Interviewer: The target is a RES family NAD+ phosphorylase from Acidobacteriaceae: MQVWRLCSQKYLSSAFSGIGGMYASRRWNEKGNLIVYTATSRALAAMEYFVNLEPNQAPNDLTMLEAHVPDAEVEQLDLSLLPRNWFEIDNRECQKIGTAWLKSRRSVGLKVPSVPIRGDWNVLLNPSHPDFKQVSITSQEPFFYDERMFRKR

The starting binder is a nanobody: QVQLVESGGGLVQPGGSLRLSCAASGIFFHISSMGWYRQAPGKQRELVARSIFPNLIDYADSVKGRFTISRDNDKSTVYLQMNSLKPEDTAVYYCNIEGVDIEEPKLYDSWGQGTQVTVSS

Computed backbone of the complex, before any changes:
Amino acid sequence: MQVWRLCSQKYLSSAFSGIGGMYASRRWNEKGNLIVYTATSRALAAMEYFVNLEPNQAPNDLTMLEAHVPDAEVEQLDLSLLPRNWFEIDNRECQKIGTAWLKSRRSVGLKVPSVPIRGDWNVLLNPSHPDFKQVSITSQEPFFYDERMFRKR
Amino acid sequence: QVQLVESGGGLVQPGGSLRLSCAASGIFFHISSMGWYRQAPGKQRELVARSIFPNLIDYADSVKGRFTISRDNDKSTVYLQMNSLKPEDTAVYYCNIEGVDIEEPKLYDSWGQGTQVTVSS
Repeated sequence: MQVWRLCSQKYLSSAFSGIGGMYASRRWNEKGNLIVYTATSRALAAMEYFVNLEPNQAPNDLTMLEAHVPDAEVEQLDLSLLPRNWFEIDNRECQKIGTAWLKSRRSVGLKVPSVPIRGDWNVLLNPSHPDFKQVSITSQEPFFYDERMFRKR
Repeated sequence: QVQLVESGGGLVQPGGSLRLSCAASGIFFHISSMGWYRQAPGKQRELVARSIFPNLIDYADSVKGRFTISRDNDKSTVYLQMNSLKPEDTAVYYCNIEGVDIEEPKLYDSWGQGTQVTVSS
């Protein structure tokens, strides 16, 4: 399958290292865990990045990365394991689920639901998985948000 | 602490070969992106080659086809094989960690002593 990740060009070299998870918790990881957040489309990657931007400025140094992950290495999260409020900002249960998946090393990737675009999927990647060597970046292209997305009103 | 130690430089005739080594410690080497840089007297430090995790390799146009970057994760070492050396390749060569997110704690802000490569006519 193909996955996408949007990042600043100056961080291209660490985009798939998962090193950010060592220093910060996110929705699906506790701090101290290597993890990569990717999306199942360019549009979703752009939206996931957008919701975390400072509201007053479009970045001009972004690159859209496309990567290949073997389908057999990607499992899907069983949504019955999620609490009813999983999409809320305080998501300790989501962090526990993602961290347990990382530590289990049962797959390279885990499809998880998106919050910004309900009904769409993100793919978590585990750089510590022995089969992560099968993940490959297949494309990198400059990315620009439409300036109308940053209009105040 | 990150420590980077370059070695393998020397004096070589044009058309000759050298292999540079960079031993790294204090990092997650297996997921790190590594680069080779060079600086000639009176010039700015420039990128020569980089290995971007997990699979990208990028070379400066001036060295494509002559230089090869590689790594050995078991030894935490990155290499630069330099073939068909030219006088313009004369510089001090450095390795470093590529593209660390500046919003993360600064774990990677150091350069080693470098290793001198001299290509004499």

Where do they meet?

Designer: All structures and outcomes here are computed, not measured. Numbering runs sequentially along each chain, without an antibody scheme.

In the binder's CDR2 loop, Phe53, Pro54, Asn55 and Leu56 cover a largely hydrophobic patch around target Phe16, Phe132 and Ile137. In CDR1, Phe28 lies against target Ile19 and Met22, while Ser33 hydrogen-bonds to the backbone of target Ser13. CDR3 reaches target Tyr11, Ser13 and Ser14.

Interviewer: What does the first trial, Ile52Tyr, do to the starting binder?

Designer: It is disfavored by the calculation. Ile52 in CDR2 rests against target Leu12 and Ser13, and with tyrosine the binder has no reliable placement. The larger ring may not fit there.

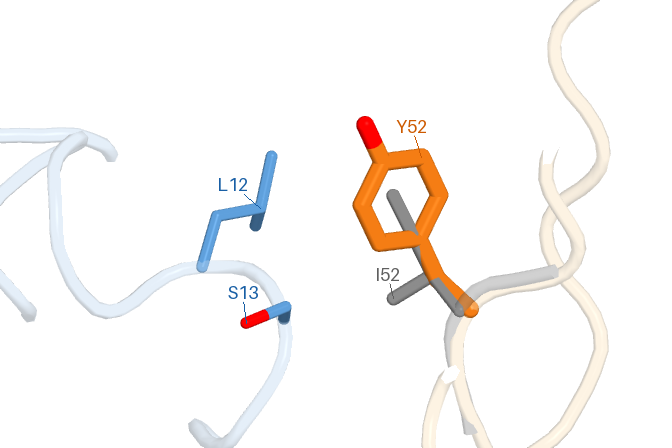
Ile52Tyr, with the old side chain gray, the new one orange, and target Leu12 and Ser13 blue. Each close-up shows one of several predicted models, with close polar atoms joined by dashes; some don't hold up in repeat predictions, and the text doesn't count them.

Interviewer: And Asn55Ala + Tyr108Gly?

Designer: A large predicted loss. Asn55 touches target Ser136 and Ile137 and hydrogen-bonds to the latter's backbone, whereas Tyr108 in CDR3 has no lasting target contact. The variant's pose is uncertain. Losing the amide could matter, but so could loosening the loop with glycine.

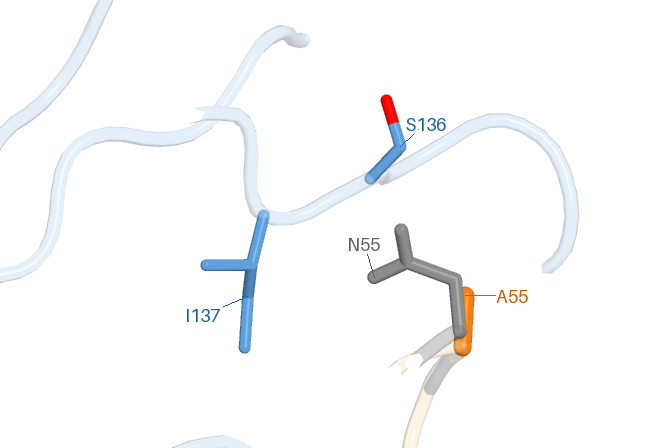
Asn55Ala, laid onto the earlier design's pose, beside target Ser136 and Ile137.

Interviewer: How does Phe28Trp + Glu98Tyr fare?

Designer: It is computed to be roughly neutral, so the start remains the running best. Trp28 keeps target Met22 but trades Ile19 for Leu34, and Tyr98 touches target Ser13 as glutamate does. The binder shifts: its Pro105 and Leu107 reach target Met22 and Ile19 respectively, while its Ile31 leaves target Ser17. These exchanges may cancel out.

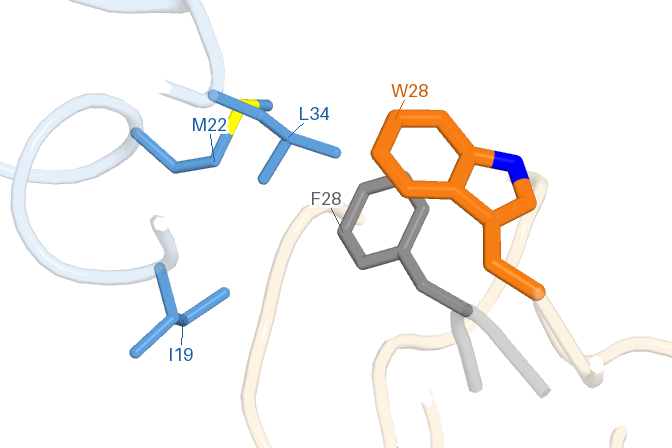
Phe28Trp with target Ile19, Met22 and Leu34.

Interviewer: What about Phe53Ile?

Designer: It is expected to reduce affinity sharply. The Phe53 ring sits against target Phe16, Ser17 and Phe132, and no dependable pose emerges without it. Isoleucine is also hydrophobic, so this patch probably needs the reach and flat face of an aromatic ring.

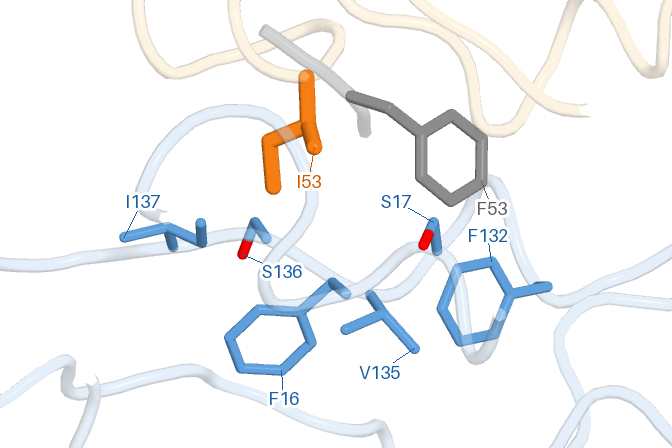
Phe53Ile with target residues including Phe16, Ser17 and Phe132.

Interviewer: What comes of Pro54Trp + Asn55Leu?

Designer: The calculation strongly disfavors it. Pro54 nestles against target Phe16 and Ile137, next to the hydrogen bond from binder Asn55, and the variant cannot be placed with confidence. Tryptophan replaces a compact, rigid residue with a bulky one, and leucine's side chain cannot hydrogen-bond. Either could be responsible.

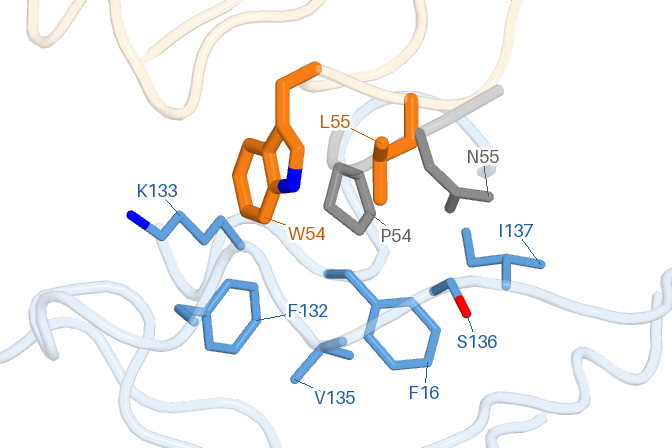
Pro54Trp + Asn55Leu, laid onto the earlier design's pose, near target Phe16, Phe132, Ser136 and Ile137.

Interviewer: And Phe28Ile + Ile102Arg?

Designer: A predicted gain, and both edits enter the running best. Position 28 gives up its contacts with target Ile19 and Met22, while position 102 in CDR3 has no consistent partner before or after. The contacts don't explain the gain, and neither edit can take the credit alone.

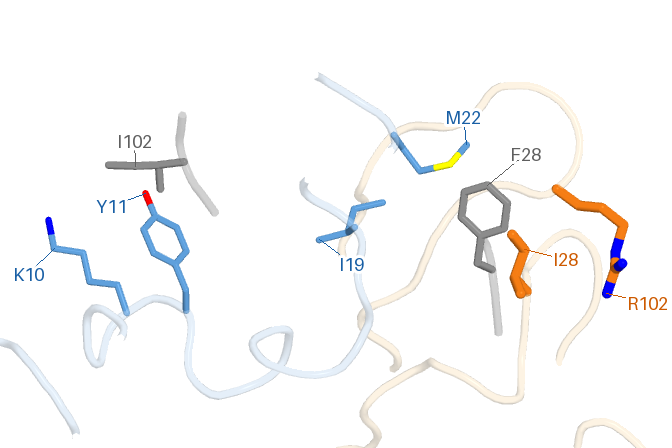
Phe28Ile + Ile102Arg with target Lys10, Tyr11, Ile19 and Met22.

Interviewer: On that background, what does Phe53Val + Leu56Ala do?

Designer: It is computed to be very unfavorable. Both side chains shrink: one normally meets target Phe16, Ser17 and Phe132, the other target Ile137. The binding pose is unresolved, plausibly because too little hydrophobic surface remains to cover the patch.

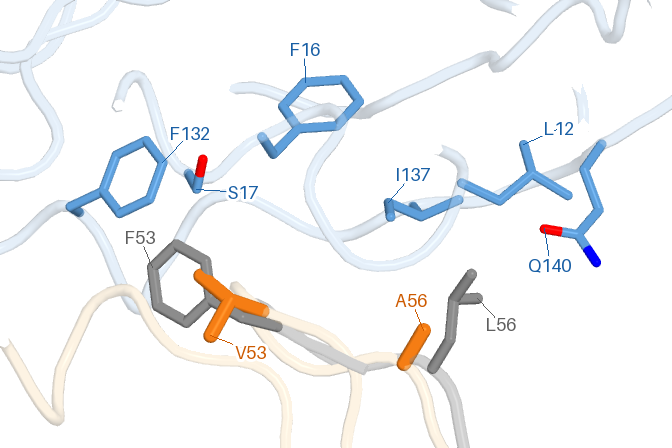
Phe53Val + Leu56Ala near target Phe16, Ser17, Phe132 and Ile137.

Interviewer: How about Asn55Gln?

Designer: A large predicted loss. Glutamine keeps the amide but adds a methylene, and the model no longer settles on a pose. The hydrogen bond to the backbone of target Ile137, and the fit against Ser136, seem to depend on asparagine's length.

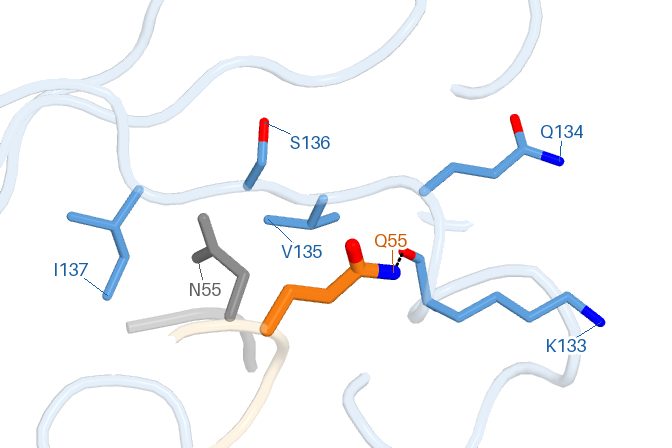
Asn55Gln beside the target stretch from Lys133 to Ile137.

Interviewer: What happens with Asn55Ile + Pro105Phe?

Designer: It is strongly disfavored by the calculation. Ile55 still touches target Ser136 and has a backbone-to-backbone hydrogen bond with target Ile137, but no longer packs against that residue. In CDR3, Phe105 keeps proline's contact with target Met22 and adds a backbone hydrogen bond to target Tyr23.

Binder Phe53, Pro54 and Glu98 also pick up target Pro127, Val135 and Ser13, respectively. Losing asparagine's fit may outweigh these additions, though the pairing leaves that open.

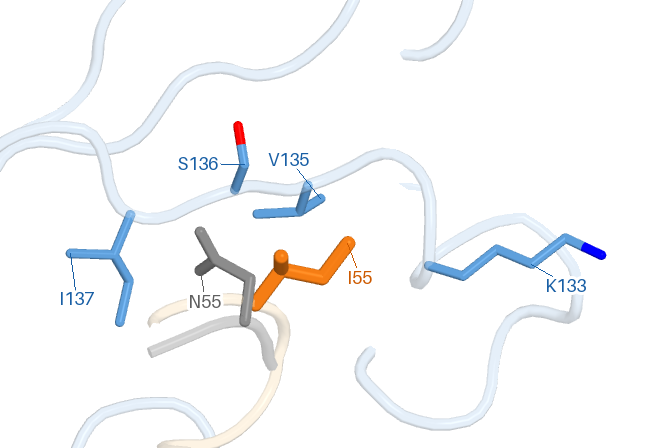
Asn55Ile with target Lys133, Val135, Ser136 and Ile137.

Interviewer: And Phe53Ile + Val100Leu?

Designer: That pair is expected to reduce affinity greatly. It removes the ring facing target Phe16 and Phe132 and enlarges a CDR3 residue touching target Ile19, leaving no trustworthy pose. Given the earlier trial, Phe53Ile could be enough to explain this, so it says little about Leu100.

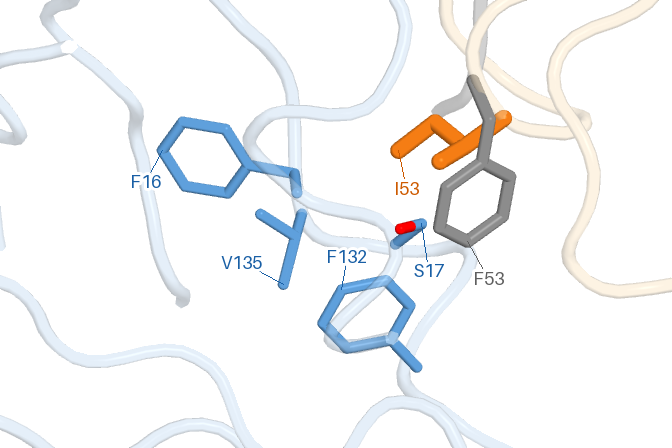
Phe53Ile with target Phe16, Ser17, Phe132 and Val135.

Interviewer: What does Phe53Ile alone do to this running best?

Designer: Again, a large predicted loss. This time there is a pose to inspect: Ile53 retains target Phe16 but loses Ser17 and Phe132. A new contact between binder Pro54 and target Val135 does not compensate. This supports the idea that the ring spans a surface isoleucine cannot.

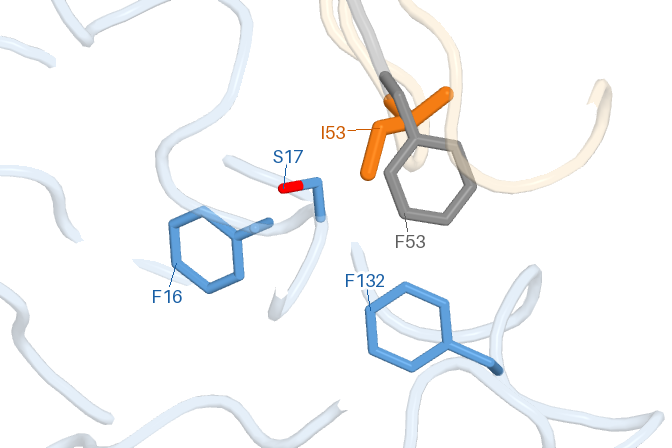
Phe53Ile beside target Phe16, Ser17 and Phe132.

Interviewer: How does Ile31Met + Ile52Val compare?

Designer: It is computed to be unfavorable. In CDR1, Met31 keeps target Leu34 and exchanges Ser17 for Pro127. Val52 preserves the contacts with target Leu12 and Ser13. The binder moves, and its Leu56 reaches target Gln140. The flexible methionine or smaller valine may fit less snugly, but their effects aren't separated.

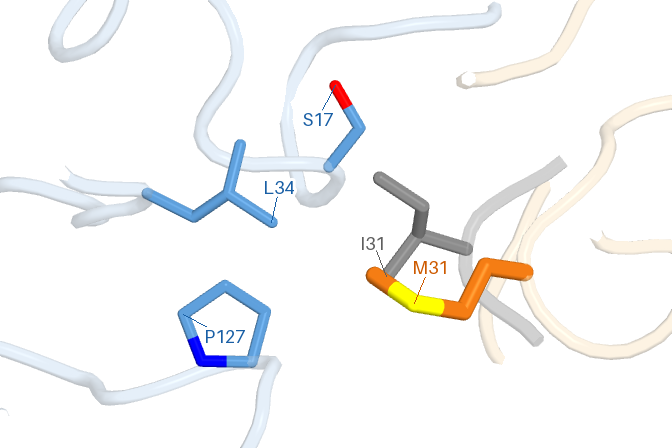
Ile31Met with target Ser17, Leu34 and Pro127.

Interviewer: What about Phe53Tyr?

Designer: The calculation disfavors it, though less severely than isoleucine. Tyr53 holds on to target Phe16 and Phe132 but loses Ser17. The ring apparently preserves much of the fit, while the hydroxyl may be awkward to accommodate.

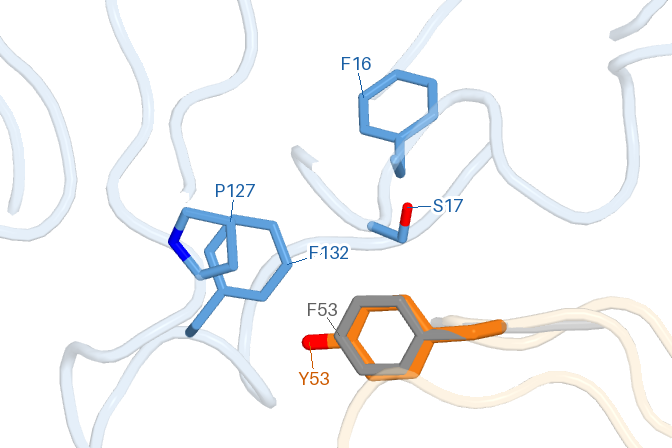
Phe53Tyr with target Phe16, Ser17, Pro127 and Phe132.

Interviewer: And Ser33Pro + Leu56Phe?

Designer: The predicted loss is large. Proline removes the hydrogen bond from binder Ser33 to the backbone of target Ser13, and phenylalanine adds bulk where leucine meets target Ile137. With no credible pose, this trial alone cannot tell which change matters.

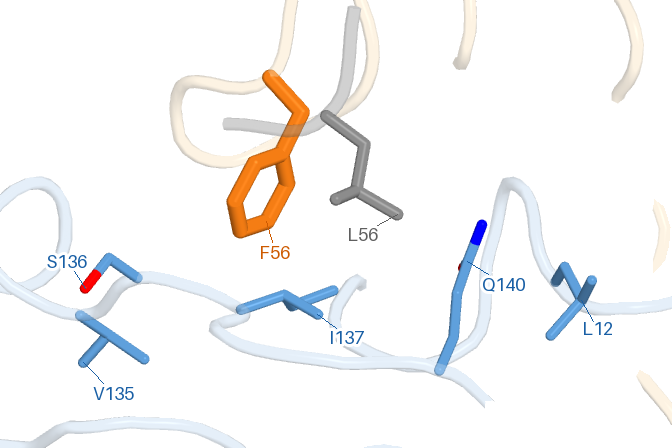
Leu56Phe near target Leu12, Ile137 and Gln140.

Interviewer: What does Leu107Ile do?

Designer: Predicted affinity is essentially unchanged, and the edit is not kept. This CDR3 position retains its backbone hydrogen bond to target Tyr23 and now also leans against target Ile19 and Tyr23. The added contact brings no evident benefit.

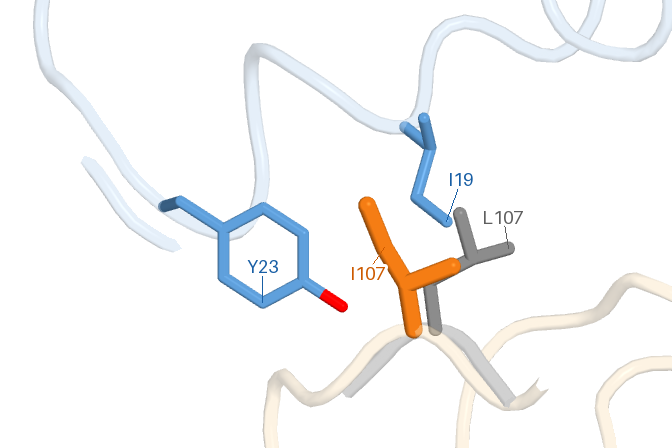
Leu107Ile with target Ile19 and Tyr23.

Interviewer: What comes of Phe53Met + Leu56Arg?

Designer: The pair is computed to be highly unfavorable. A flexible chain replaces the ring against target Phe16, Ser17 and Phe132, and a charged one replaces leucine beside target Ile137. The binder's position becomes uncertain. Either change could spoil the fit to this hydrophobic patch.

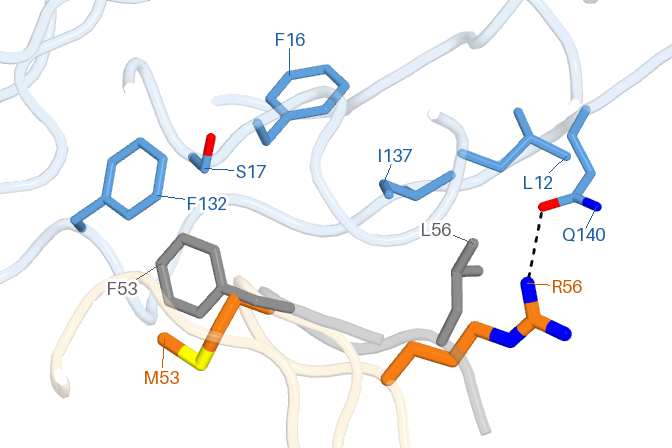
Phe53Met + Leu56Arg near target Phe16, Ser17, Phe132 and Ile137.

Interviewer: How about Glu104Ile?

Designer: It is expected to enhance affinity and joins the running best. Glu104 in CDR3 has no stable contact with the target, whereas isoleucine lies against target Ile19 and Tyr23. A nonpolar side chain plausibly suits that surface better than a carboxylate. Nearby, binder Val100 gains a backbone hydrogen bond to target Ser14, and binder Asp101 meets target Ile19, suggesting a better-seated loop.

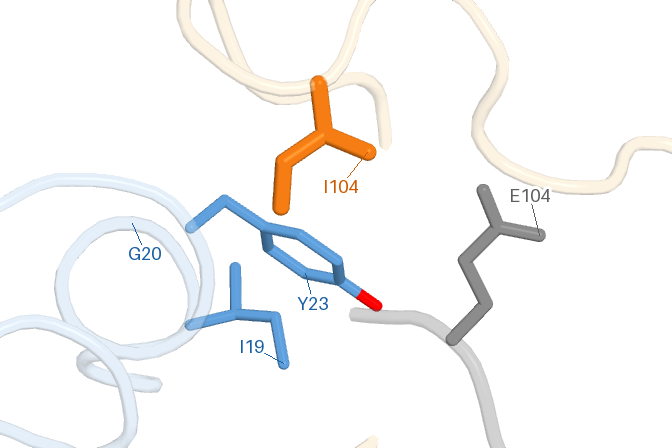
Glu104Ile, with the old binder laid onto the new pose, beside target Ile19, Gly20 and Tyr23.

Interviewer: And Ser33Pro + Val100Gln?

Designer: The calculation favors it, and both edits are kept. Pro33 still touches target Ser13, though without serine's hydrogen bond. Gln100 preserves valine's contact with target Tyr11 and its backbone hydrogen bond to target Ser14. Binder Phe53, Asp101 and Glu103 gain target Pro127, Ser14 and Ala24, respectively, while binder Ile104 leaves target Ile19.

Proline may stiffen CDR1, or glutamine may help CDR3 settle; the trial doesn't separate them. Since Pro33 is tolerated here, Leu56Phe becomes the likelier cause of the earlier paired loss, although the backgrounds differ.

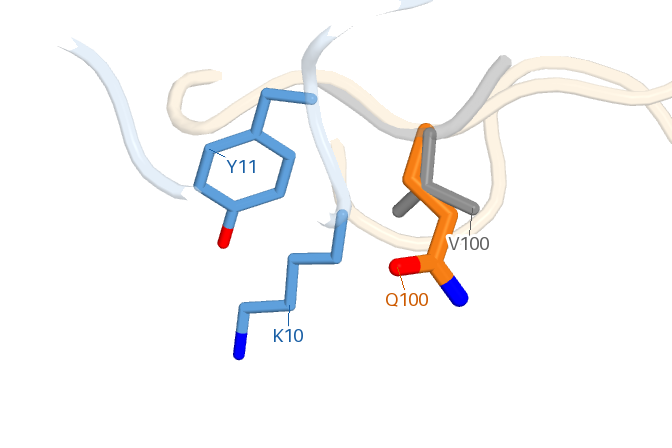
Val100Gln with target Lys10 and Tyr11.

Interviewer: Which design comes out best overall?

Designer: The one carrying Phe28Ile + Ser33Pro + Val100Gln + Ile102Arg + Glu104Ile: QVQLVESGGGLVQPGGSLRLSCAASGIIFHISPMGWYRQAPGKQRELVARSIFPNLIDYADSVKGRFTISRDNDKSTVYLQMNSLKPEDTAVYYCNIEGQDREIPKLYDSWGQGTQVTVSS

It shows a large predicted gain over the start, with a confidently modelled interface. CDR2 is unchanged. In CDR1, Ile28 now touches target Leu34, and His30 hydrogen-bonds to the backbone of target Pro127. In CDR3, Glu103 forms a salt bridge with target Arg26, while binder Arg102 rests against target Tyr11, close to that same positively charged arginine.

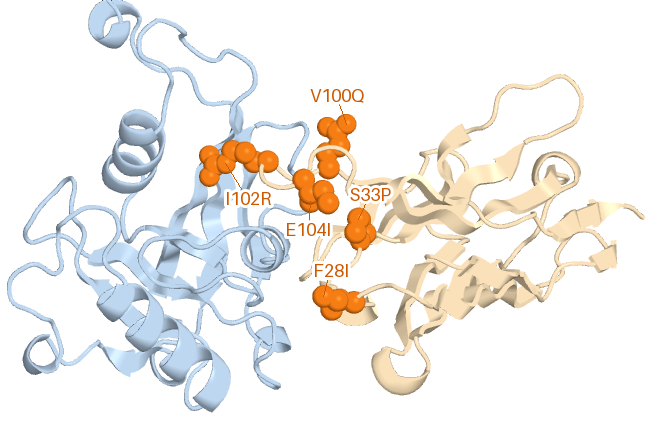
The final complex, with the target pale blue, the binder pale orange, and side chains that differ from the start as orange spheres.

Interviewer: So what does this target want from a binder?

Designer: The predictions favor an interface anchored by CDR2: phenylalanine at 53 to span target Phe16, Ser17 and Phe132, and asparagine at 55 to reach the backbone of target Ile137. They disfavor even the close substitutes, tyrosine and glutamine, as well as tyrosine at 52. Keeping binder Ile31, Pro54 and Leu56 also looks preferable, though that evidence comes from paired edits.

CDR1 and CDR3 allow more change. The clearest predicted preference is nonpolar isoleucine over glutamate at 104, facing target Tyr23. Binder Ile28 with Arg102, and Pro33 with Gln100, are supported only as pairs. Above all, the predictions argue against giving up the ring at 53 or the short amide at 55 for extra contacts elsewhere.